# Nanobody design against bacterial holo-[acyl-carrier-protein] synthase

The target was a bacterial holo-[acyl-carrier-protein] synthase.

Target sequence: MIHGIGIDMVAVSRMRDNIDQYGNNFASKILNDHELKEYESVSSPAHYLAKHFAAKEALTKALGTGFRDGISLKNISIHHETSGQPRIVCDGKTREIMSSIGIVSCHLSLSDEKDYAYACVVLEKTHAAGH

Starting nanobody (VHH), numbered sequentially along the chain: QVQLQESGGGLVQAGGSLRLSCAASGSTSLIYAVGWYRQAPGKEREQVAGITRDGRTNYADSVKGRFTISRDNDTVYLQMNSLKPEDTAVYYCAADHLGLLFSEDFVDYWGQGTQVTVSS

Predicted starting complex, target first:
């Protein structure tokens, strides 16, 4: 059963300009420590940040919460499977909230172009009890 | 490198109006959202309204229909109509780079605050 769907789109130039002015101080507002290590070696830091921010915003839209009640950019991570398929991994308060409302699956699709990153998140929860 | 200066606070009778201004100066080109928080004595600071660079607005439920946020270049305005004694607070301008003004934890820059007092 679908709990919610979230979509977000982020301009790459917005990320690039902030990186150029504020460096890793800006990146660390979006990324947790694991993601920051990966970030240091990517070919396009601006696209990396745009995709990660879009995915994290899309998750909070699919949840219907926003970044409230301990749901933060730091306790959401974007990982890649060996196939290259992206997935969201949550910890801390975000994981607790998702478990408490019965979320069992989180699906993520990412895309980017020269100018934009796009993320779509679908959350599934357990079926309601049958009659 | 960003400074926010509020103005327009004061004393007003219930049912009256005030218009707050927030002037941003310094390295303002990368600010994505500007908004207002307020704090009444003994209460936690709460989000009131916000506006993004592309013009999207949001409001706390307690002020919807009475308050209007708007932007003219580097100045953000809060038009406050039909004021109630419960609106009495220090009003703070707030700004951030990501547009996450829903929680003060994401606020990158704060103003000094301006007092609004609404008398019965």
């Amino acid at each position: 059963m679908i709990h919610g769907i979230g979509i977000d789109m982020v301009a790459v130039s917005r990320m690039r300009d902030n990186i150029d002015q504020y460096g890793n101080n800006f990146a660390s507002k979006i990324l947790n420590d694991h993601e920051l290590k990966e970030y240091e070696s990517v070919s396009s830091p601006a696209h990396y940040l745009a995709k990660h921010f879009a995915a994290k915003e899309a998750l909070t839209k699919a949840l219907g919460t926003g970044f409230r009640d301990g749901i933060s950019l730091k306790n959401i991570s974007i990982h890649h499977e060996t196939s290259g398929q992206p997935r969201i991994v949550c910890d801390g308060k975000t994981r607790e909230i998702m478990s408490s409302i019965g979320i069992v699956s989180c699906h993520l699709s990412l895309s980017d172009e020269k100018d934009y990153a796009y993320a779509c998140v679908v959350l599934e929860k357990t079926h309601a009890a049958g009659h | 490198q960003v400074q926010l200066q509020e103005s327009g606070g004061g004393l007003v009778q219930a049912g009256g109006s005030l218009r707050l201004s927030c002037a941003a100066s310094g390295s303002t080109s990368l600010i994505y959202a500007v908004g207002w928080y307020r704090q009444a004595p003994g209460k936690e600071r709460e989000q009131v309204a916000g506006i993004t660079r592309d013009g999207r607005t949001n409001y706390a439920d307690s002020v919807k229909g009475r308050f209007t946020i708007s932007r003219d270049n580097d100045t953000v305005y809060l038009q406050m109509n039909s004021l109630k004694p419960e609106d009495t607070a220090v009003y703070y301008c707030a700004a951030d780079h990501l547009g996450l003004l829903f929680s003060e934890d994401f606020v990158d820059y704060w103003g000094q605050g301006t007092q609004v007092t609404v008398s019965s």

All structures and outcomes below were computed, and none was tested at the bench.

## Round 1: F102Y

Predicted binding to the target was preserved under F102Y. In the binder's CDR3, F102 only grazed target R68, whereas tyrosine packed against both F67 and R68. The extra contact brought no clear benefit, and phenylalanine stayed.

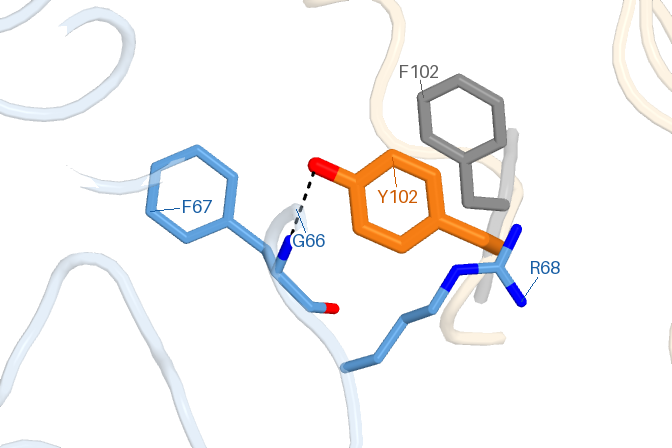
F102Y beside target G66, F67 and R68, with the old side chain in gray, the new one in orange and the target's residues in blue. Throughout, dashed lines are the polar contacts of just the one model drawn; the description keeps to bonds found in a majority of the models.

## Round 2: D108L

The D108L change seemed to hurt predicted binding badly. D108, in CDR3, formed a salt bridge with target K29, and with leucine there the binder could not be placed reliably. A hydrocarbon side chain cannot pair with lysine's charge, which probably explained the loss. Aspartate was retained.

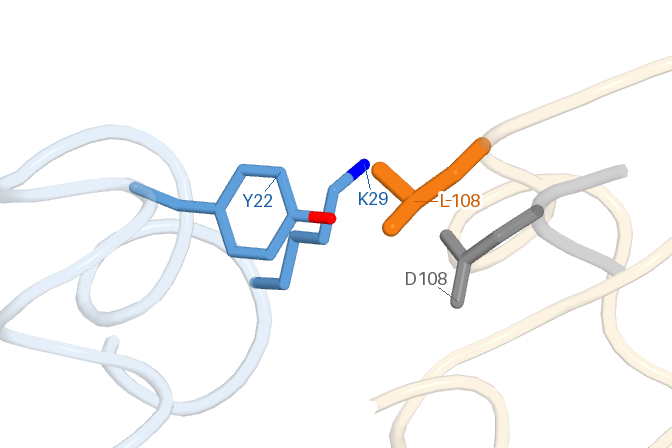
D108L with target Y22 and K29.

## Round 3: L30T

Judged against the best design so far, L30T made no real difference to predicted binding. L30, in CDR1, lay against the target's helical residues D17, N18, Q21 and Y22. The shorter threonine reached only D17 and N18, while binder H97 gained packing against N18, perhaps compensating. The change was not adopted.

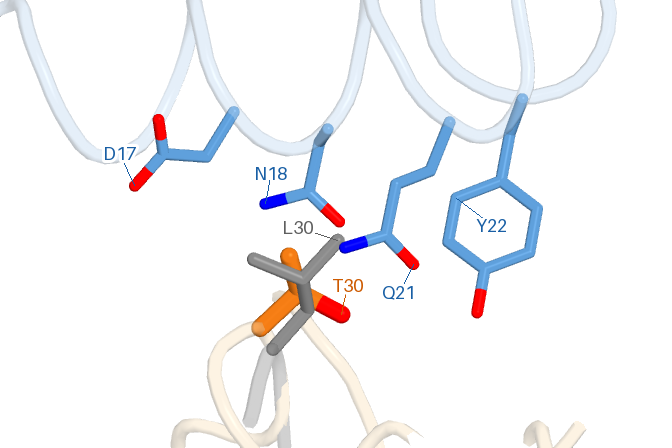
L30T with target D17, N18, Q21 and Y22.

## Round 4: L30S

For L30S, the model expected binding to fall. Leucine's fit against target D17, N18, Q21 and Y22 gave way to an uncertain binding pose. Serine lacks the methyl group of the tolerated threonine, suggesting that this position needed some nonpolar bulk. Leucine remained.

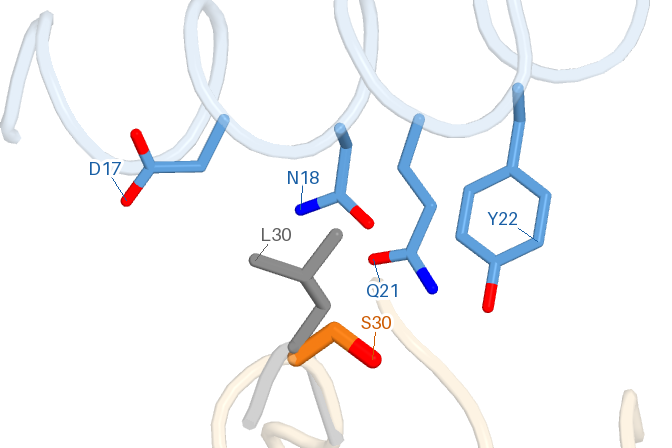
L30S with target D17, N18, Q21 and Y22.

## Round 5: D108K

Under D108K, predicted affinity went down sharply. The change replaced the salt-bridge partner of target K29 with another positive charge, and no dependable complex emerged. Repulsion between the lysines may have added to the loss of the ion pair. The change was discarded.

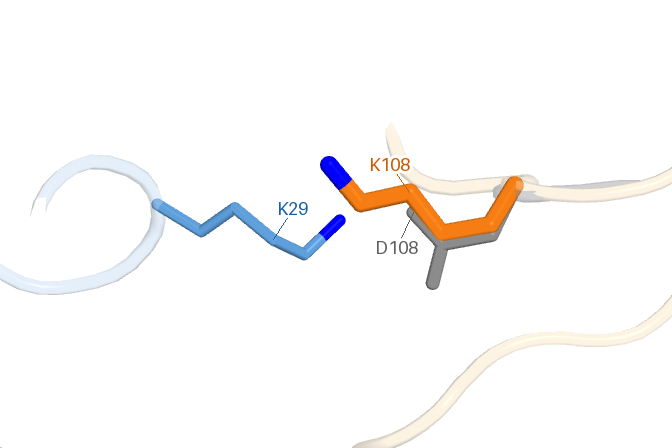
D108K near target K29, with the variant laid onto the earlier design's pose.

## Round 6: L30W

The L30W variant appeared, in the model, to bind far less strongly than the best design so far. Its position on the target was uncertain, but the large indole plausibly did not fit where leucine met target D17, N18, Q21 and Y22. Together with threonine and serine, this pointed to a preference for moderate size, and L30 stayed.

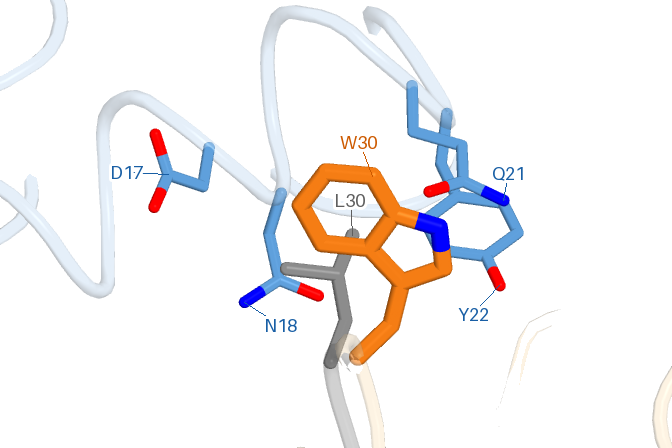
L30W near target D17, N18, Q21 and Y22, with the variant laid onto the earlier design's pose.

## Round 7: D108E

Modelled binding was impaired under D108E. Glutamate kept the negative charge that aspartate offered target K29, yet gave no trustworthy pose. The cost was smaller than with leucine or lysine, suggesting that charge mattered but that aspartate's shorter reach did too. The starting design remained the best so far.

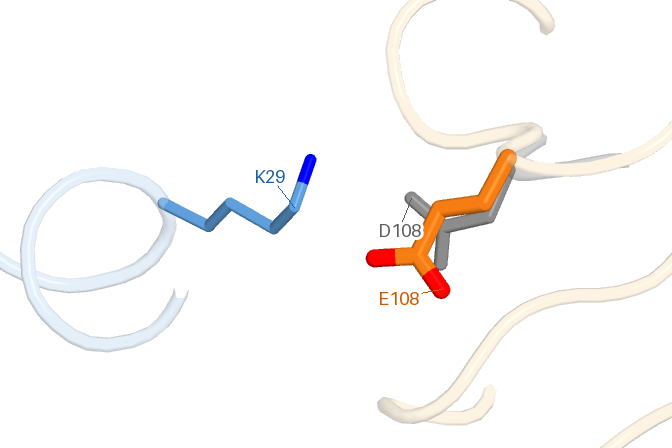
D108E with target K29.

## Round 8: F102E

The F102E change seemed to help predicted binding. Where phenylalanine had hardly met R68, in a target loop, glutamate packed against it. No salt bridge was seen, but a negative charge near arginine may have supplied an attraction that neither aromatic residue could. E102 was carried forward.

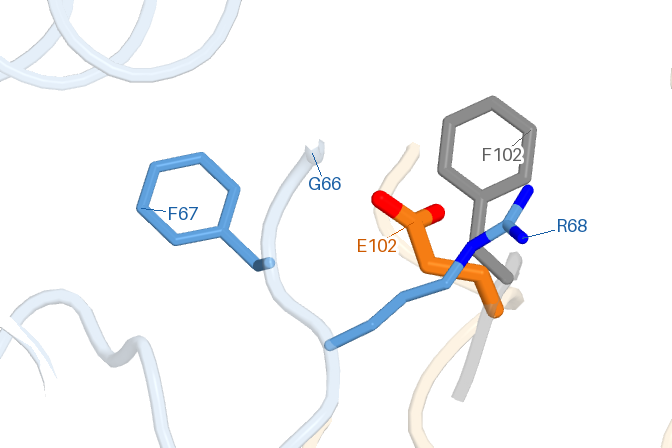
F102E with target G66, F67 and R68.

## Round 9: Y32D

Compared with the best design so far, now carrying E102, Y32D conferred diminished binding in the model. Y32, in CDR1, packed against target R14, and aspartate formed a salt bridge with it instead. The ion pair may not have repaid the lost packing and the cost of stripping water from the charges. Tyrosine was kept.

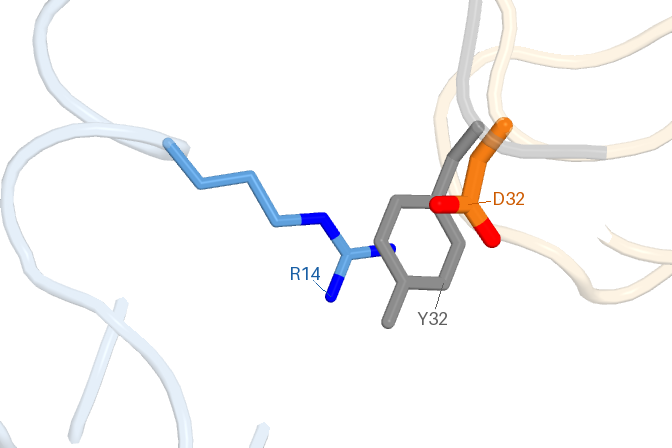
Y32D with target R14.

## Round 10: Y32K

With Y32K, binding was expected to fall. Lysine made only glancing contact with target R14, giving up tyrosine's packing and probably facing repulsion from the arginine. Binder F106 gained a backbone hydrogen bond to target K29, but this did not offset the loss, and the change was dropped.

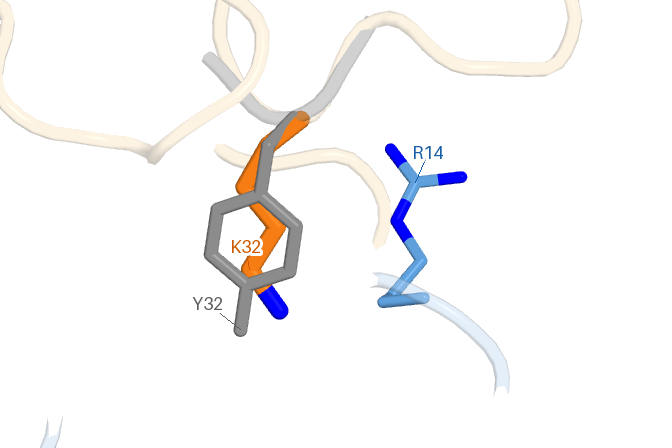
Y32K with target R14.

## Round 11: F106Y

Under F106Y, computed affinity went up. F106, in CDR3, packed against the target's loop residues F67 and L73. Tyrosine kept that packing and added a hydrogen bond to the backbone of L73, the likely source of the gain. Y106 joined E102 in the best design so far.

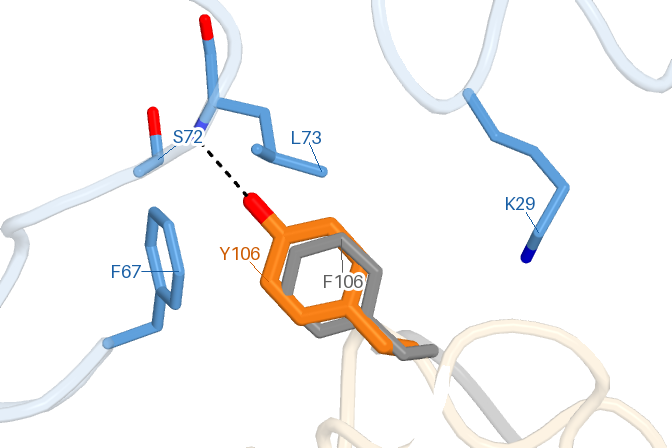
F106Y with target K29, F67, S72 and L73.

## Round 12: Y106R

The Y106R variant was predicted to bind much more weakly than the best design so far. Tyrosine's packing on target F67 and L73 and its hydrogen bond were replaced by no convincing pose. A flexible, charged arginine was probably a poor match for this hydrophobic patch, especially with target K29 nearby. Y106 stayed.

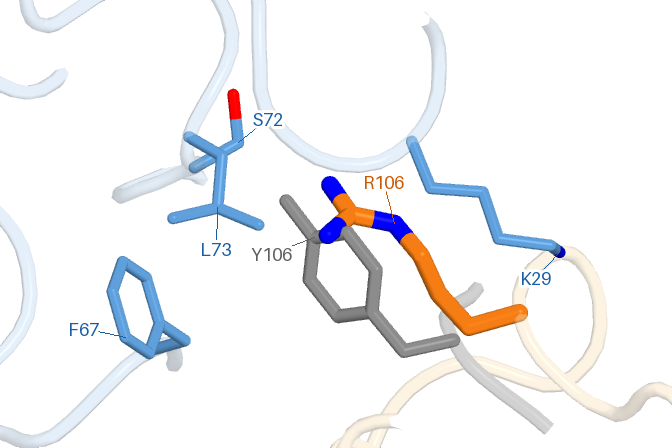
Y106R with target K29, F67, S72 and L73.

## Round 13: Y32Q

Binding was preserved in the prediction for Y32Q. Glutamine packed against target R14 as tyrosine had, so an aromatic ring did not appear essential. Since both charged replacements had fared worse, a neutral side chain long enough to lie against the arginine seemed to suit this position. With no gain, Y32 was retained.

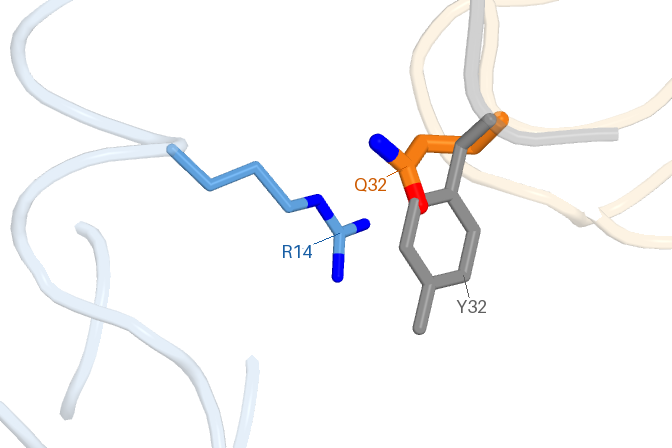
Y32Q with target R14.

## Round 14: Y106G

The Y106G change seemed to hurt modelled binding. Glycine made a backbone hydrogen bond to target K29, but lost tyrosine's packing on F67 and L73 and its bond to the L73 backbone. The penalty was milder than with arginine, suggesting that an empty site was easier to tolerate than a bulky positive charge. The change was rejected.

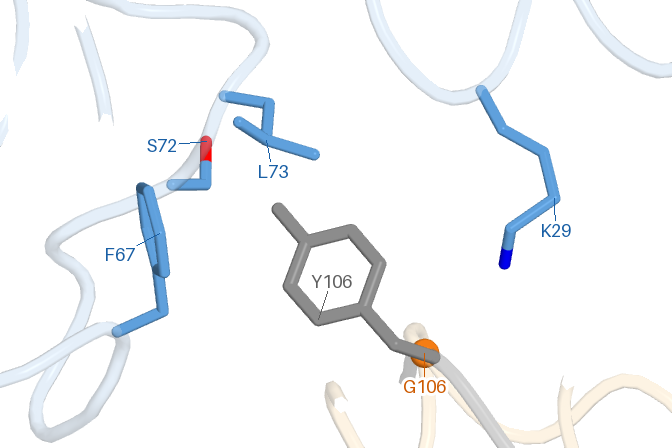
Y106G with target K29, F67, S72 and L73.

## Round 15: H97R

Relative to the best design so far, H97R reduced predicted binding. In that design H97, in CDR3, packed against target Y22. Arginine extended the contact to F26 and K29, but brought its positive charge close to that of K29. Repulsion probably outweighed the added packing, and histidine remained.

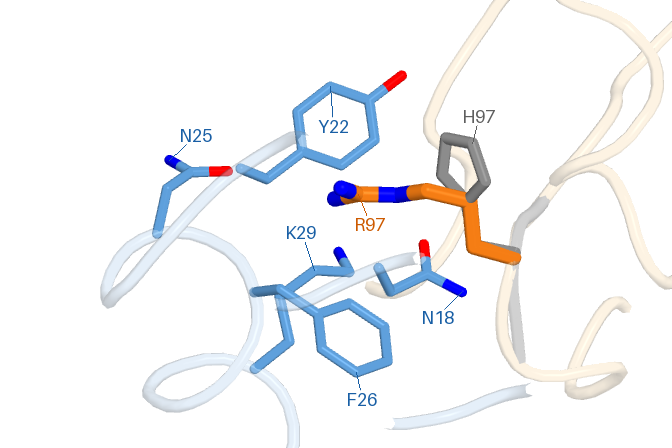
H97R with target N18, Y22, N25, F26 and K29.

## Round 16: L98P

For L98P, the model expected binding to fall steeply. L98, in CDR3, nestled against target F26, K29, I30 and F53, while its backbone hydrogen-bonded to R14. The proline variant had no reliable pose. Proline has less reach and constrains the backbone, so it may have disrupted both the packing and the loop's shape. L98 was kept.

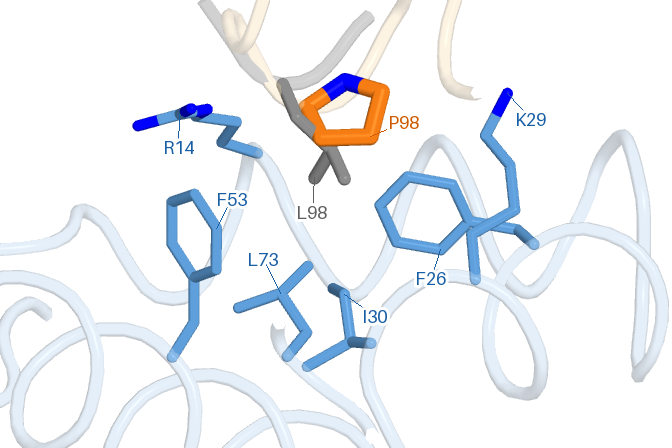
L98P with target R14, F26, K29, I30, F53 and L73.

## Round 17: S103I

Under S103I, predicted affinity went down. S103, in CDR3, only brushed target F67; isoleucine packed against it, and binder Y106 gained a hydrogen bond to the backbone of target K29. However, binder L98 lost its packing on K29, L100 lost its packing on F53, and E102 lost a hydrogen bond it had been making to the F67 backbone. The bulkier residue apparently shifted the loop, so serine stayed.

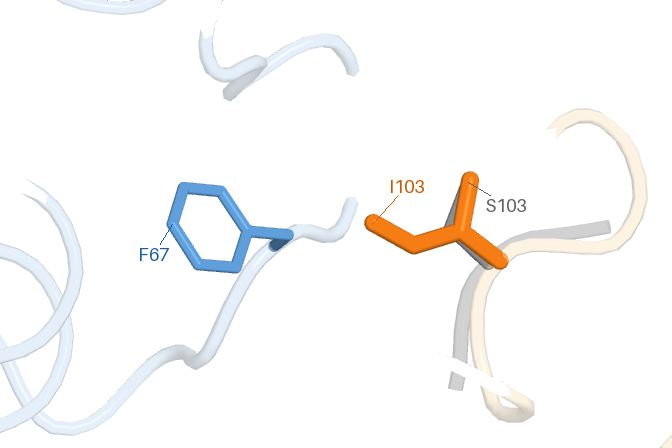
S103I with target F67.

## Round 18: L100I

It seemed from the prediction that the L100I variant bound more strongly than the best design so far. Both leucine and isoleucine at this CDR3 position packed against target F53, F67 and L73, so the contacts did not explain the gain. Branching closer to the backbone may have improved the fit or steadied the loop. I100 was adopted.

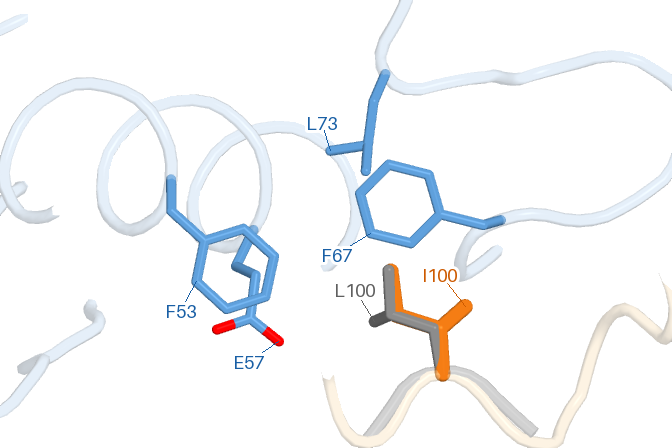
L100I with target F53, E57, F67 and L73.

## The final design and what the target wants

The best design overall carried L100I/F102E/F106Y, all in CDR3. It was predicted to bind far better than the starting nanobody, with a confidently modelled interface.

Final sequence: QVQLQESGGGLVQAGGSLRLSCAASGSTSLIYAVGWYRQAPGKEREQVAGITRDGRTNYADSVKGRFTISRDNDTVYLQMNSLKPEDTAVYYCAADHLGILESEDYVDYWGQGTQVTVSS

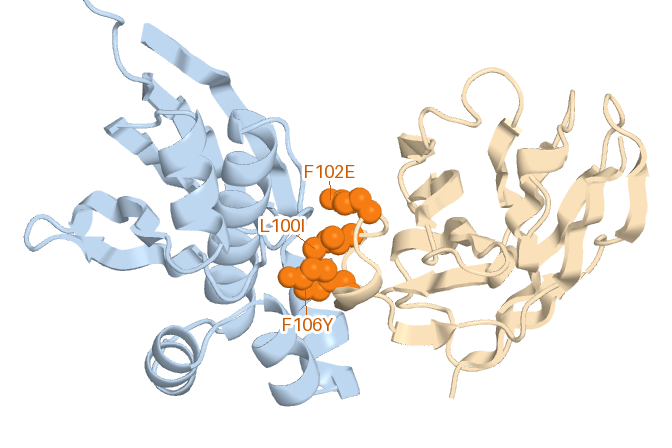
The final complex, with the target in pale blue, the binder in pale orange and the side chains that differ from the start as orange spheres.

The predictions favored a hydrophobic center in CDR3, with binder L98 against target F26, K29, I30 and F53, and I100 against F53, F67 and L73. Tyrosine was preferred at 106, where it both packed on target L73 and hydrogen-bonded to its backbone. Acidic residues suited two positions: aspartate specifically at 108, paired with target K29, and glutamate at 102, which packed on target R68 and hydrogen-bonded to the F67 backbone.

Along the target's helices, the predictions favored keeping binder H97, which in the final complex hydrogen-bonded to target N18 and packed on Y22 and F26. In CDR1 they favored a moderately sized leucine or threonine at 30, and a neutral tyrosine or glutamine at 32 against target R14.

The changes to avoid were positive charge near target K29 (binder positions 97, 106 and 108), either charge at 32, serine or tryptophan at 30, proline at 98, glycine at 106 and added bulk at 103. A new contact or salt bridge did not by itself raise predicted binding, particularly when it came at the expense of existing packing.